Q: The target is a streptococcal DHH family phosphoesterase, possibly just one domain of it: DVALAESYAIVSAQGKIDIVKAWAIFVEQADGSYRVRMRSKEKVINGIAKRHDGGGHPLASGANSASLEENQTIYQELIAVCQGNENF

The starting minibinder is: SLSKEEREEKMERLLKLLDKDPEAGVQMMERLAKFMSEEEKREIYILFMEIGYLTQMLDTEENRAAIKKAANRIIELLAKAYEKMEAAQQ

Predicted starting complex, target first:
């Protein structure tokens, strides 16, 4: 497992760099599920969170993922937003 | 002027600096961004996001290799920007 402190450091560093417009933190829970925290500077991302048992603000939202497979799905959705003209 | 290899070595040190002295690392990253296209900037932040994702998943040989590949691509893009920055200072 990636330690929580290391995950936080990655989020901290990414958010400080102007080039980095979006990111996500995946935090494993005791039951093996994941809490996913997503941040964006520009693109609306809370639609991703709503599809994955969550919600929140358009630029700062959270999701719940049941599995590594769902983590990959969430990640791919975030990539698609970052690569294209998609809005969520 | 620096060789391609020397520029890439400097950029590898820049990535390590983001961990050790984030303020200095961020400042240099912002200077380099001025010499990058919008497409190059987008590629870099997707690569940062990929590294962040993979480091939070299972620690496997496959994931470590993907992280290294992404980091090397970031280094390559930064080195190209650094070359342009050097040329502009002449």
């Amino acid at each position: 497992d990636v330690a929580l402190a290391e995950s936080y450091a990655i989020v901290s560093a990414q958010g400080k760099i102007d080039i980095v417009k979006a990111w996500a933190i995946f935090v494993e829970q005791a039951d093996g599920s994941y809490r996913v925290r997503m941040r964006s500077k520009e693109k609306v991302i809370n639609g991703i969170a709503k599809r994955h048992d969550g919600g929140g603000h358009p630029l700062a939202s959270g999701a719940n993922s049941a599995s590594l497979e769902e983590n990959q799905t969430i990640y791919q959705e975030l990539i698609a937003v970052c690569q294209g003209n998609e809005n969520f | 002027s620096l060789s391609k290899e020397e520029r890439e070595e400097k950029m590898e040190r820049l990535l390590k600096l983001l961990d050790k002295d984030p303020e200095a690392g961020v400042q240099m990253m912002e200077r380099l961004a001025k010499f990058m296209s919008e497409e190059e900037k987008r590629e870099i932040y997707i690569l940062f996001m990929e590294i962040g994702y993979l480091t939070q998943m299972l620690d496997t040989e496959e994931n470590r290799a993907a992280i290294k590949k992404a980091a090397n691509r970031i280094i390559e893009l930064l080195a190209k920007a650094y070359e342009k920055m050097e040329a502009a200072q002449q």

How does it sit?

A: All structures and outcomes here are computed predictions, with no binding measurements behind them. Binder helix 3 supplies most of the interface. Its Y45 and F48 lie on the target loop from I17 to K21, M49 and Y53 reach the target helix bearing Y75 and I79, and Q56 hydrogen-bonds to a target strand. Binder helices 1 and 2 lean on target I17. This design is our first reference.

Q: What does Q56→R do to the binder in the opening round?

A: It is expected to be a much weaker binder. Glutamine hydrogen-bonds to the backbone of target A24 and F26, whereas the arginine design cannot be placed reliably. A strand edge plausibly suits an amide, which both donates and accepts hydrogen bonds. Q56 stays.

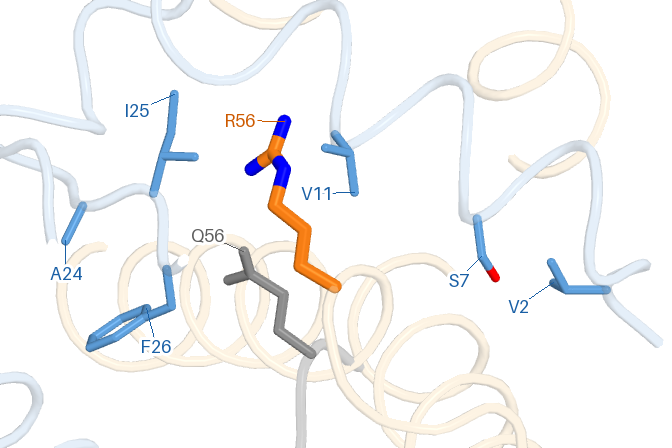
Q56→R beside target A24, I25 and F26, with the old side chain gray, the new one orange and target residues blue. Each close-up shows one of several predicted models, with close polar atoms joined by dashes; the description keeps to bonds found in a majority of the models.

Q: And E30→N, on helix 2?

A: A stronger binder is expected, and it becomes the reference. Glutamate only grazes target K16 and D18, while asparagine rests against D18 and hydrogen-bonds to its backbone. Removing a negative charge beside an aspartate probably helps too.

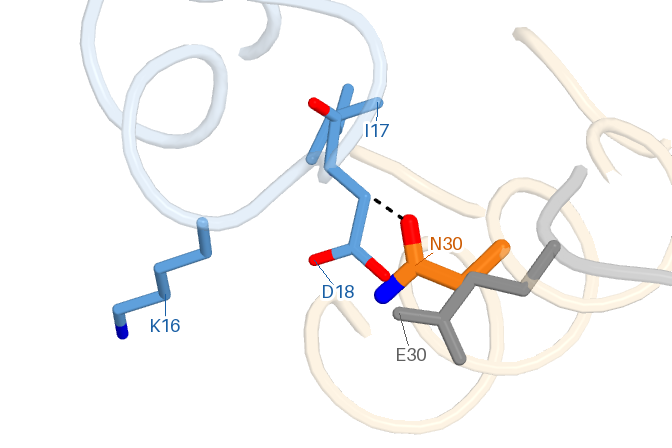
E30→N with target K16, I17 and D18.

Q: How about Y53→K?

A: That is expected to give a far weaker binder, so it is dropped. The tyrosine nestles among target F26, N71, Q72 and Y75 and bonds to the Q72 backbone. With lysine, no dependable arrangement emerges, suggesting that a flexible, charged chain suits this partly aromatic site poorly.

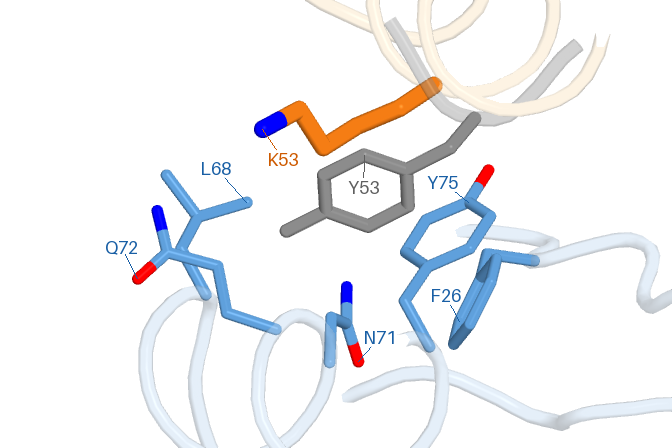
Y53→K with target F26, N71, Q72 and Y75.

Q: What comes of K16→Y + E50→V?

A: The pair is expected to make a much weaker binder and is discarded. In the reference, binder K16 touches target E6, and E50 skims target Y75. The variant's placement is too uncertain to read contacts from, and neither change can be blamed alone.

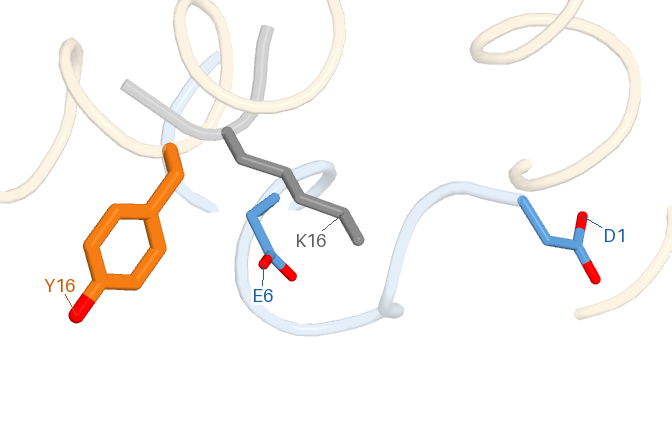
K16→Y with target D1 and E6.

Q: What about Y45→Q + G52→N, both on helix 3?

A: This is expected to be a stronger binder, and both changes join N30 in the reference. Tyrosine spans target I19 to K21 and C82 and bonds to the A22 backbone; glutamine stays against K21 and C82 and bonds to the K21 backbone. N52 reaches target Q14, where glycine hardly met V11. Binder K16 also gains a salt bridge to target E6. Either change could be responsible.

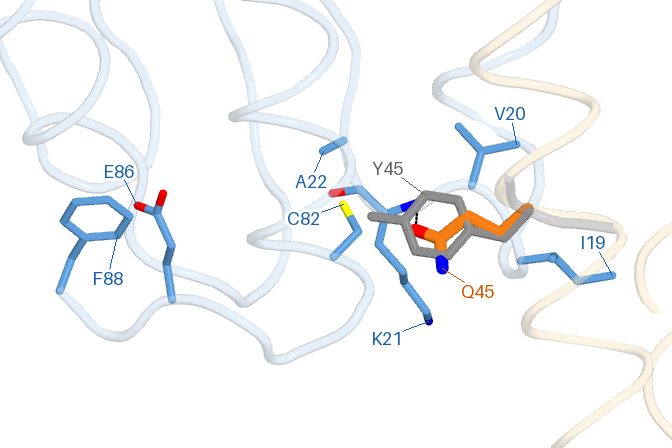
Y45→Q with target I19, V20, K21, A22 and C82.

Q: From there, Q45→R + Q56→M?

A: Expect a weaker binder; the reference holds. R45 shifts its backbone bond from target K21 to I19 and forms a salt bridge with E86. M56 touches target V11, I25 and F26 but cannot reproduce glutamine's bonds to the strand. That loss may outweigh the gains, though the changes are not separated.

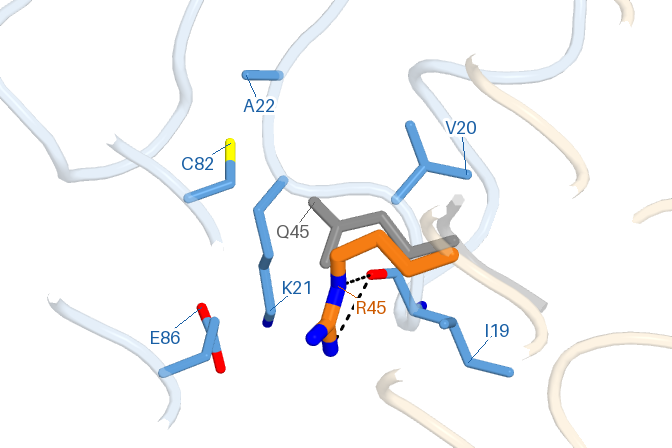
Q45→R with target I19, K21 and E86.

Q: How does V26→A + I74→T fare?

A: It is expected to be about as strong a binder, and is not adopted. On helix 2, alanine still touches target K16 as valine did. On helix 4, threonine gives up only a marginal contact with target I10, so neither larger side chain seems essential.

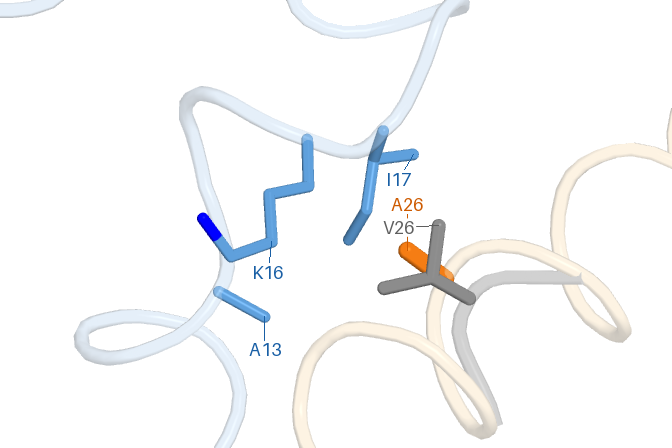
V26→A with target A13, K16 and I17.

Q: And E12→I + I75→L?

A: Predicted binding is essentially level, leaving the reference in place. Binder position 12 goes from resting on target V2 to brushing D1, V2 and E6, while leucine at 75 preserves isoleucine's hydrophobic contact with V2.

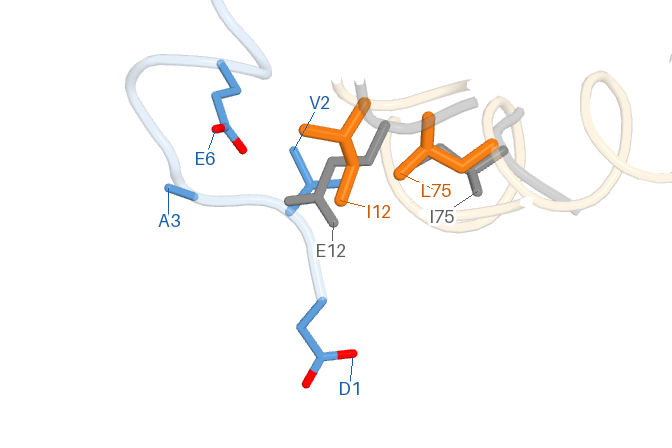
E12→I + I75→L with target D1, V2 and E6.

Q: What happens with M29→I + E50→K?

A: The result is expected to be a stronger binder and takes over as the reference. The direct contacts don't explain why: position 29 still lies on target I17, and 50 remains at the fringe of target Y75. Nearby, binder N30 adds a bond to the target K16 backbone and contact with I17, so the loop may be held better, although the salt bridge to target E6 disappears.

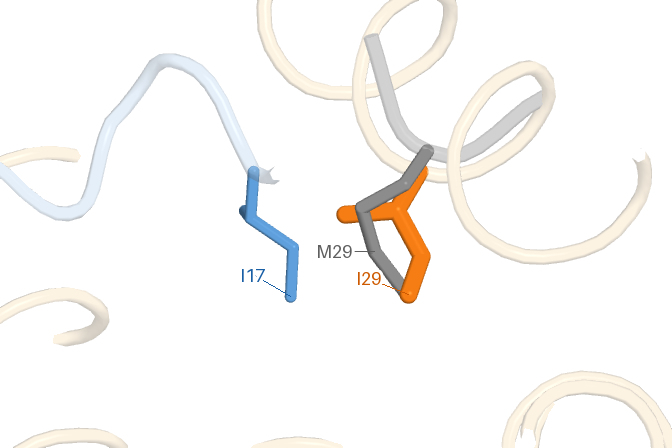
M29→I with target I17.

Q: What does I46→L do?

A: Neither a stronger nor a weaker binder is expected, and I46 stays. Both isomers sit against target I79 and Q83, a patch that apparently accepts either hydrophobic shape.

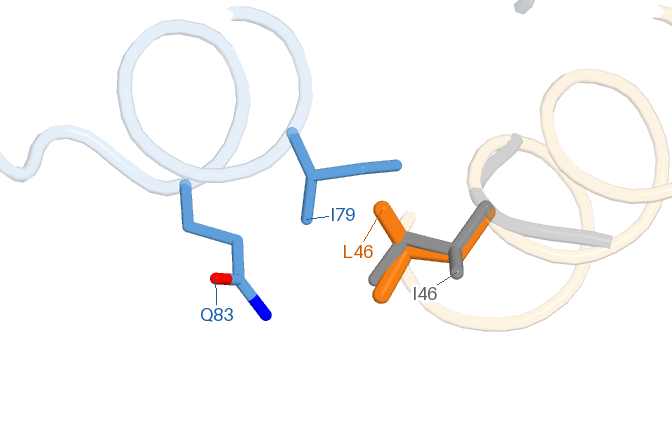
I46→L with target I79 and Q83.

Q: And the round with L18→M + Y53→H?

A: A much weaker binder is expected, so neither is kept. L18 sits against target A9 and I10, which methionine only skims. Histidine retains tyrosine's neighbours, but its hydrogen bond to target Q72 is no longer to the backbone. The shorter ring, the looser helix 1 contact or both could account for the drop.

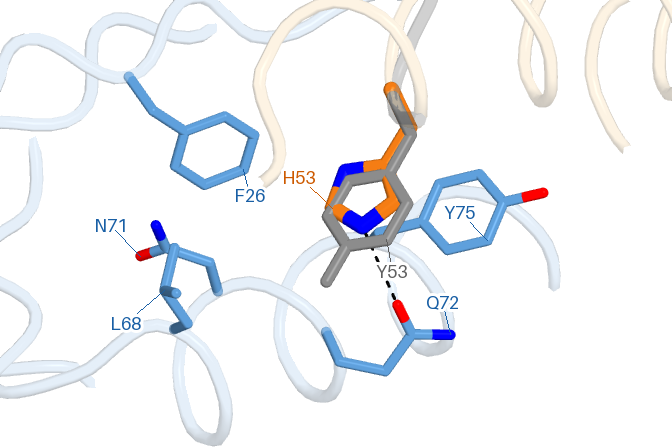
Y53→H with target F26, N71, Q72 and Y75.

Q: What about D19→Q + Q45→M?

A: This should be a comparable binder, by prediction, and the reference is unchanged. Q19 meets target A5, E6 and A9, where aspartate scarcely reached A9. M45 keeps target I19, K21 and C82 but lacks the K21 backbone bond. That bond may be dispensable, or Q19 may compensate.

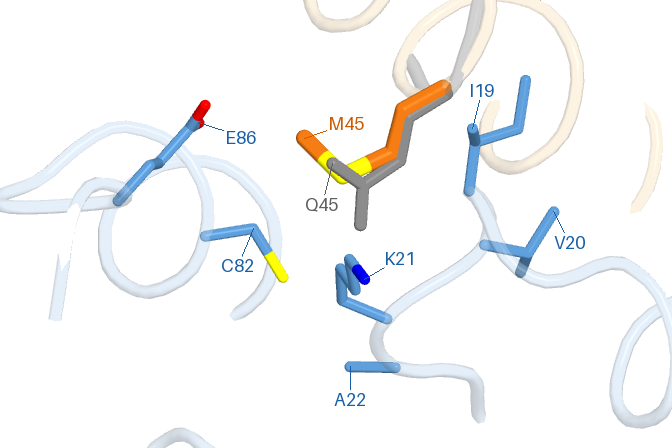
Q45→M with target I19, K21 and C82.

Q: How does F48→Y + M49→Q turn out?

A: It is expected to be a weaker binder and is set aside. Y48 retains phenylalanine's contacts with target I10, I17 and V20 and adds V11. Q49 bonds to the target A22 backbone and keeps I79, but loses methionine's L78 and C82. Both bring polar groups into greasy surroundings, a plausible cost.

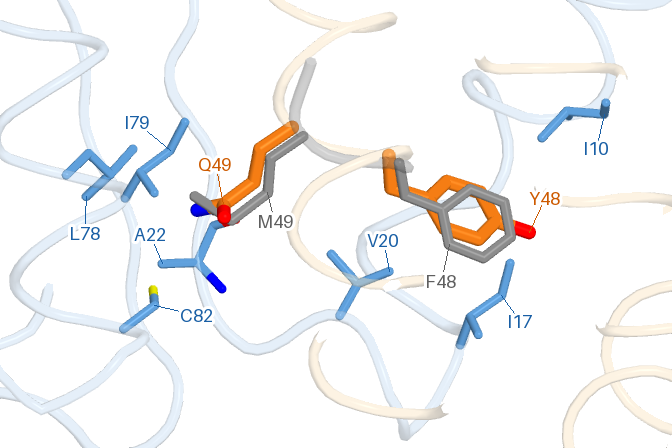
F48→Y + M49→Q with target I10, I17, V20, A22, L78, I79 and C82.

Q: And Y53→I alone?

A: The expectation is a far weaker binder, so tyrosine remains. Isoleucine touches target F26 and Y75 but loses N71, Q72 and the backbone bond. Hydrophobicity alone seems insufficient without tyrosine's reach and hydroxyl.

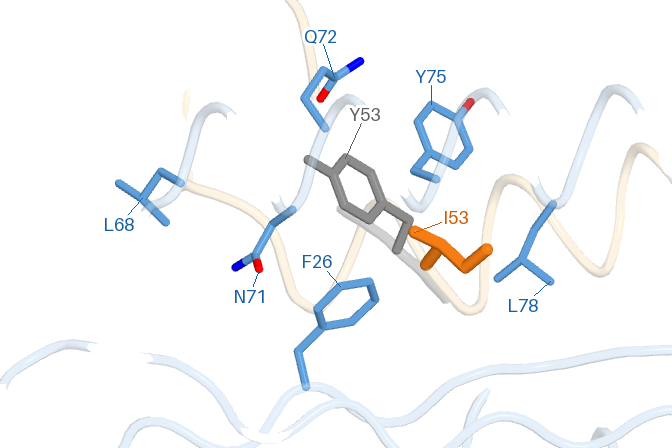
Y53→I with target F26, N71, Q72 and Y75.

Q: What follows from E12→R + Q56→H?

A: Together they are expected to yield a weaker binder and are not carried forward. Binder position 12 is peripheral before and after. H56 lies against target I25 and F26 without glutamine's bonds to the A24 and F26 backbone, making it the likelier cause.

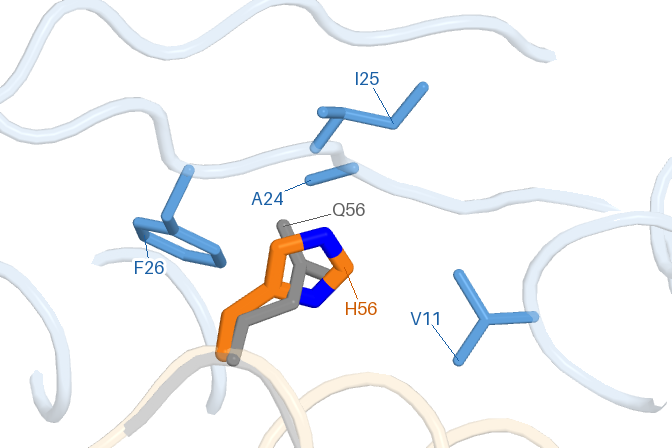
Q56→H with target A24, I25 and F26.

Q: What about R42→I + T55→P?

A: That design is expected to be a much weaker binder and is rejected. Position 42 has no lasting target contact either way. T55 rests on target Y8 and V11, and proline loses both. Lacking a backbone NH, proline may also distort helix 3 right beside binder Q56.

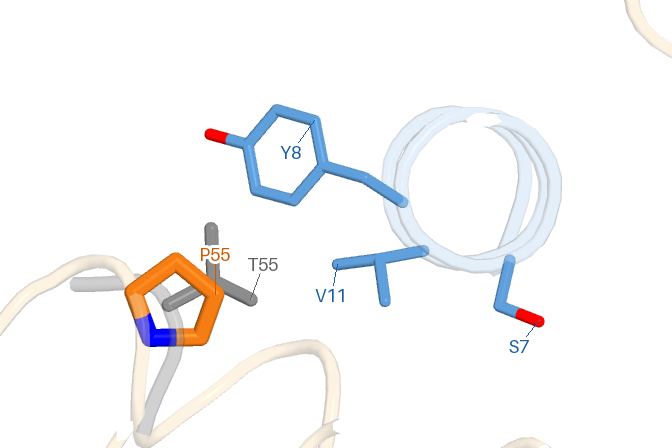
T55→P with target S7, Y8 and V11.

Q: And Q45→I?

A: This single change is expected to make a far weaker binder, so Q45 stays. Isoleucine retains only target I19, losing V20, K21 and C82, and binder K41 and I44 come away from I19. Since methionine was tolerated in a pair, the short, branched shape may matter more than the missing hydrogen bond.

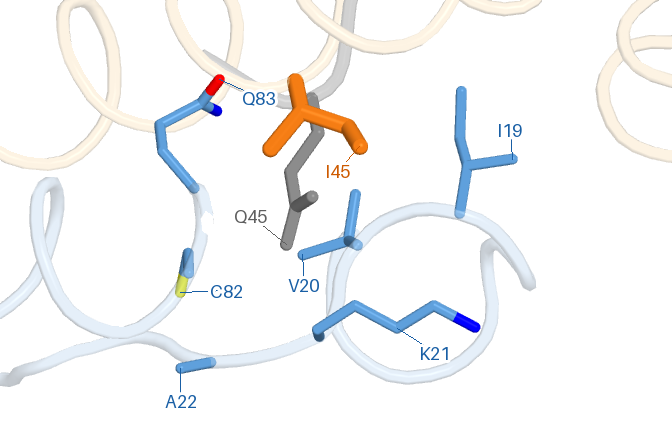
Q45→I with target I19, V20, K21 and C82.

Q: How does I44→V + F48→E do?

A: It is expected to be a weaker binder than the reference, which stands. Valine still reaches target I19, but glutamate keeps only V20 from phenylalanine's patch of target I10, I17 and V20. Putting a charge on that hydrophobic surface is the probable problem.

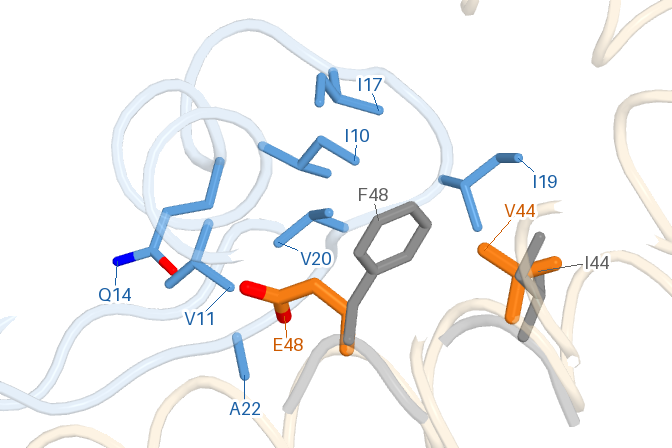
I44→V + F48→E with target I10, I17, I19 and V20.

Q: What does M49→W give?

A: A much weaker binder is expected, and methionine is retained. Tryptophan keeps target I79 and C82 and bonds to the A22 backbone, but loses L78. Binder Q45, I46 and N52 also shed contacts, as though the rigid ring displaces its neighbours.

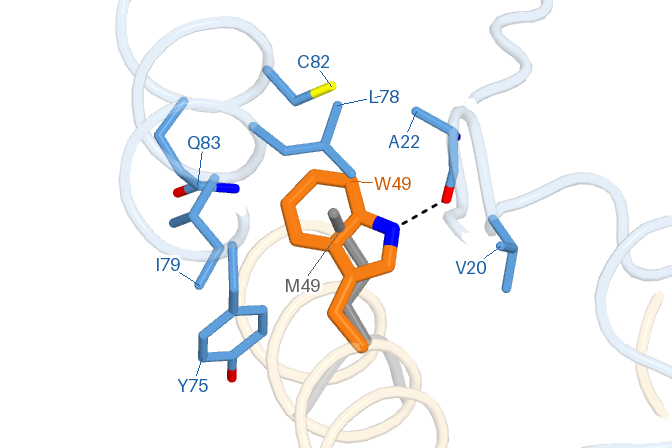
M49→W with target A22, L78, I79 and C82.

Q: Which design comes out best overall?

A: The one carrying M29→I + E30→N + Y45→Q + E50→K + G52→N. It is expected to be a far stronger binder than the start, and its interface is predicted with confidence.

Its sequence is: SLSKEEREEKMERLLKLLDKDPEAGVQMINRLAKFMSEEEKREIQILFMKINYLTQMLDTEENRAAIKKAANRIIELLAKAYEKMEAAQQ

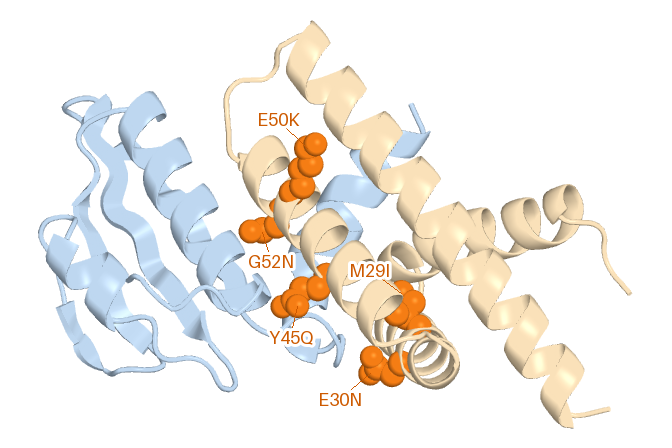
The final complex, with the target pale blue, the binder pale orange and side chains that differ from the start as orange spheres.

Q: So what does this target want from a binder?

A: The predictions favor a helix that covers hydrophobic patches while hydrogen-bonding to exposed target backbone. Single changes make the clearest case for tyrosine at binder position 53, among target F26, Q72 and Y75; glutamine at 56, along the strand; flexible methionine at 49, against L78, I79 and C82; and neutral asparagine at 30, beside D18. Position 45 appears to need reach across the target loop, as glutamine or methionine provides.

Paired changes suggest, less firmly, phenylalanine at 48, asparagine at 52 near target Q14 and A24, and threonine at 55. The predictions argue against charged or polar groups on the hydrophobic patches, isoleucine at 45, tryptophan at 49, proline within helix 3, and trading the backbone bonds of Y53 or Q56 for nonpolar contact alone.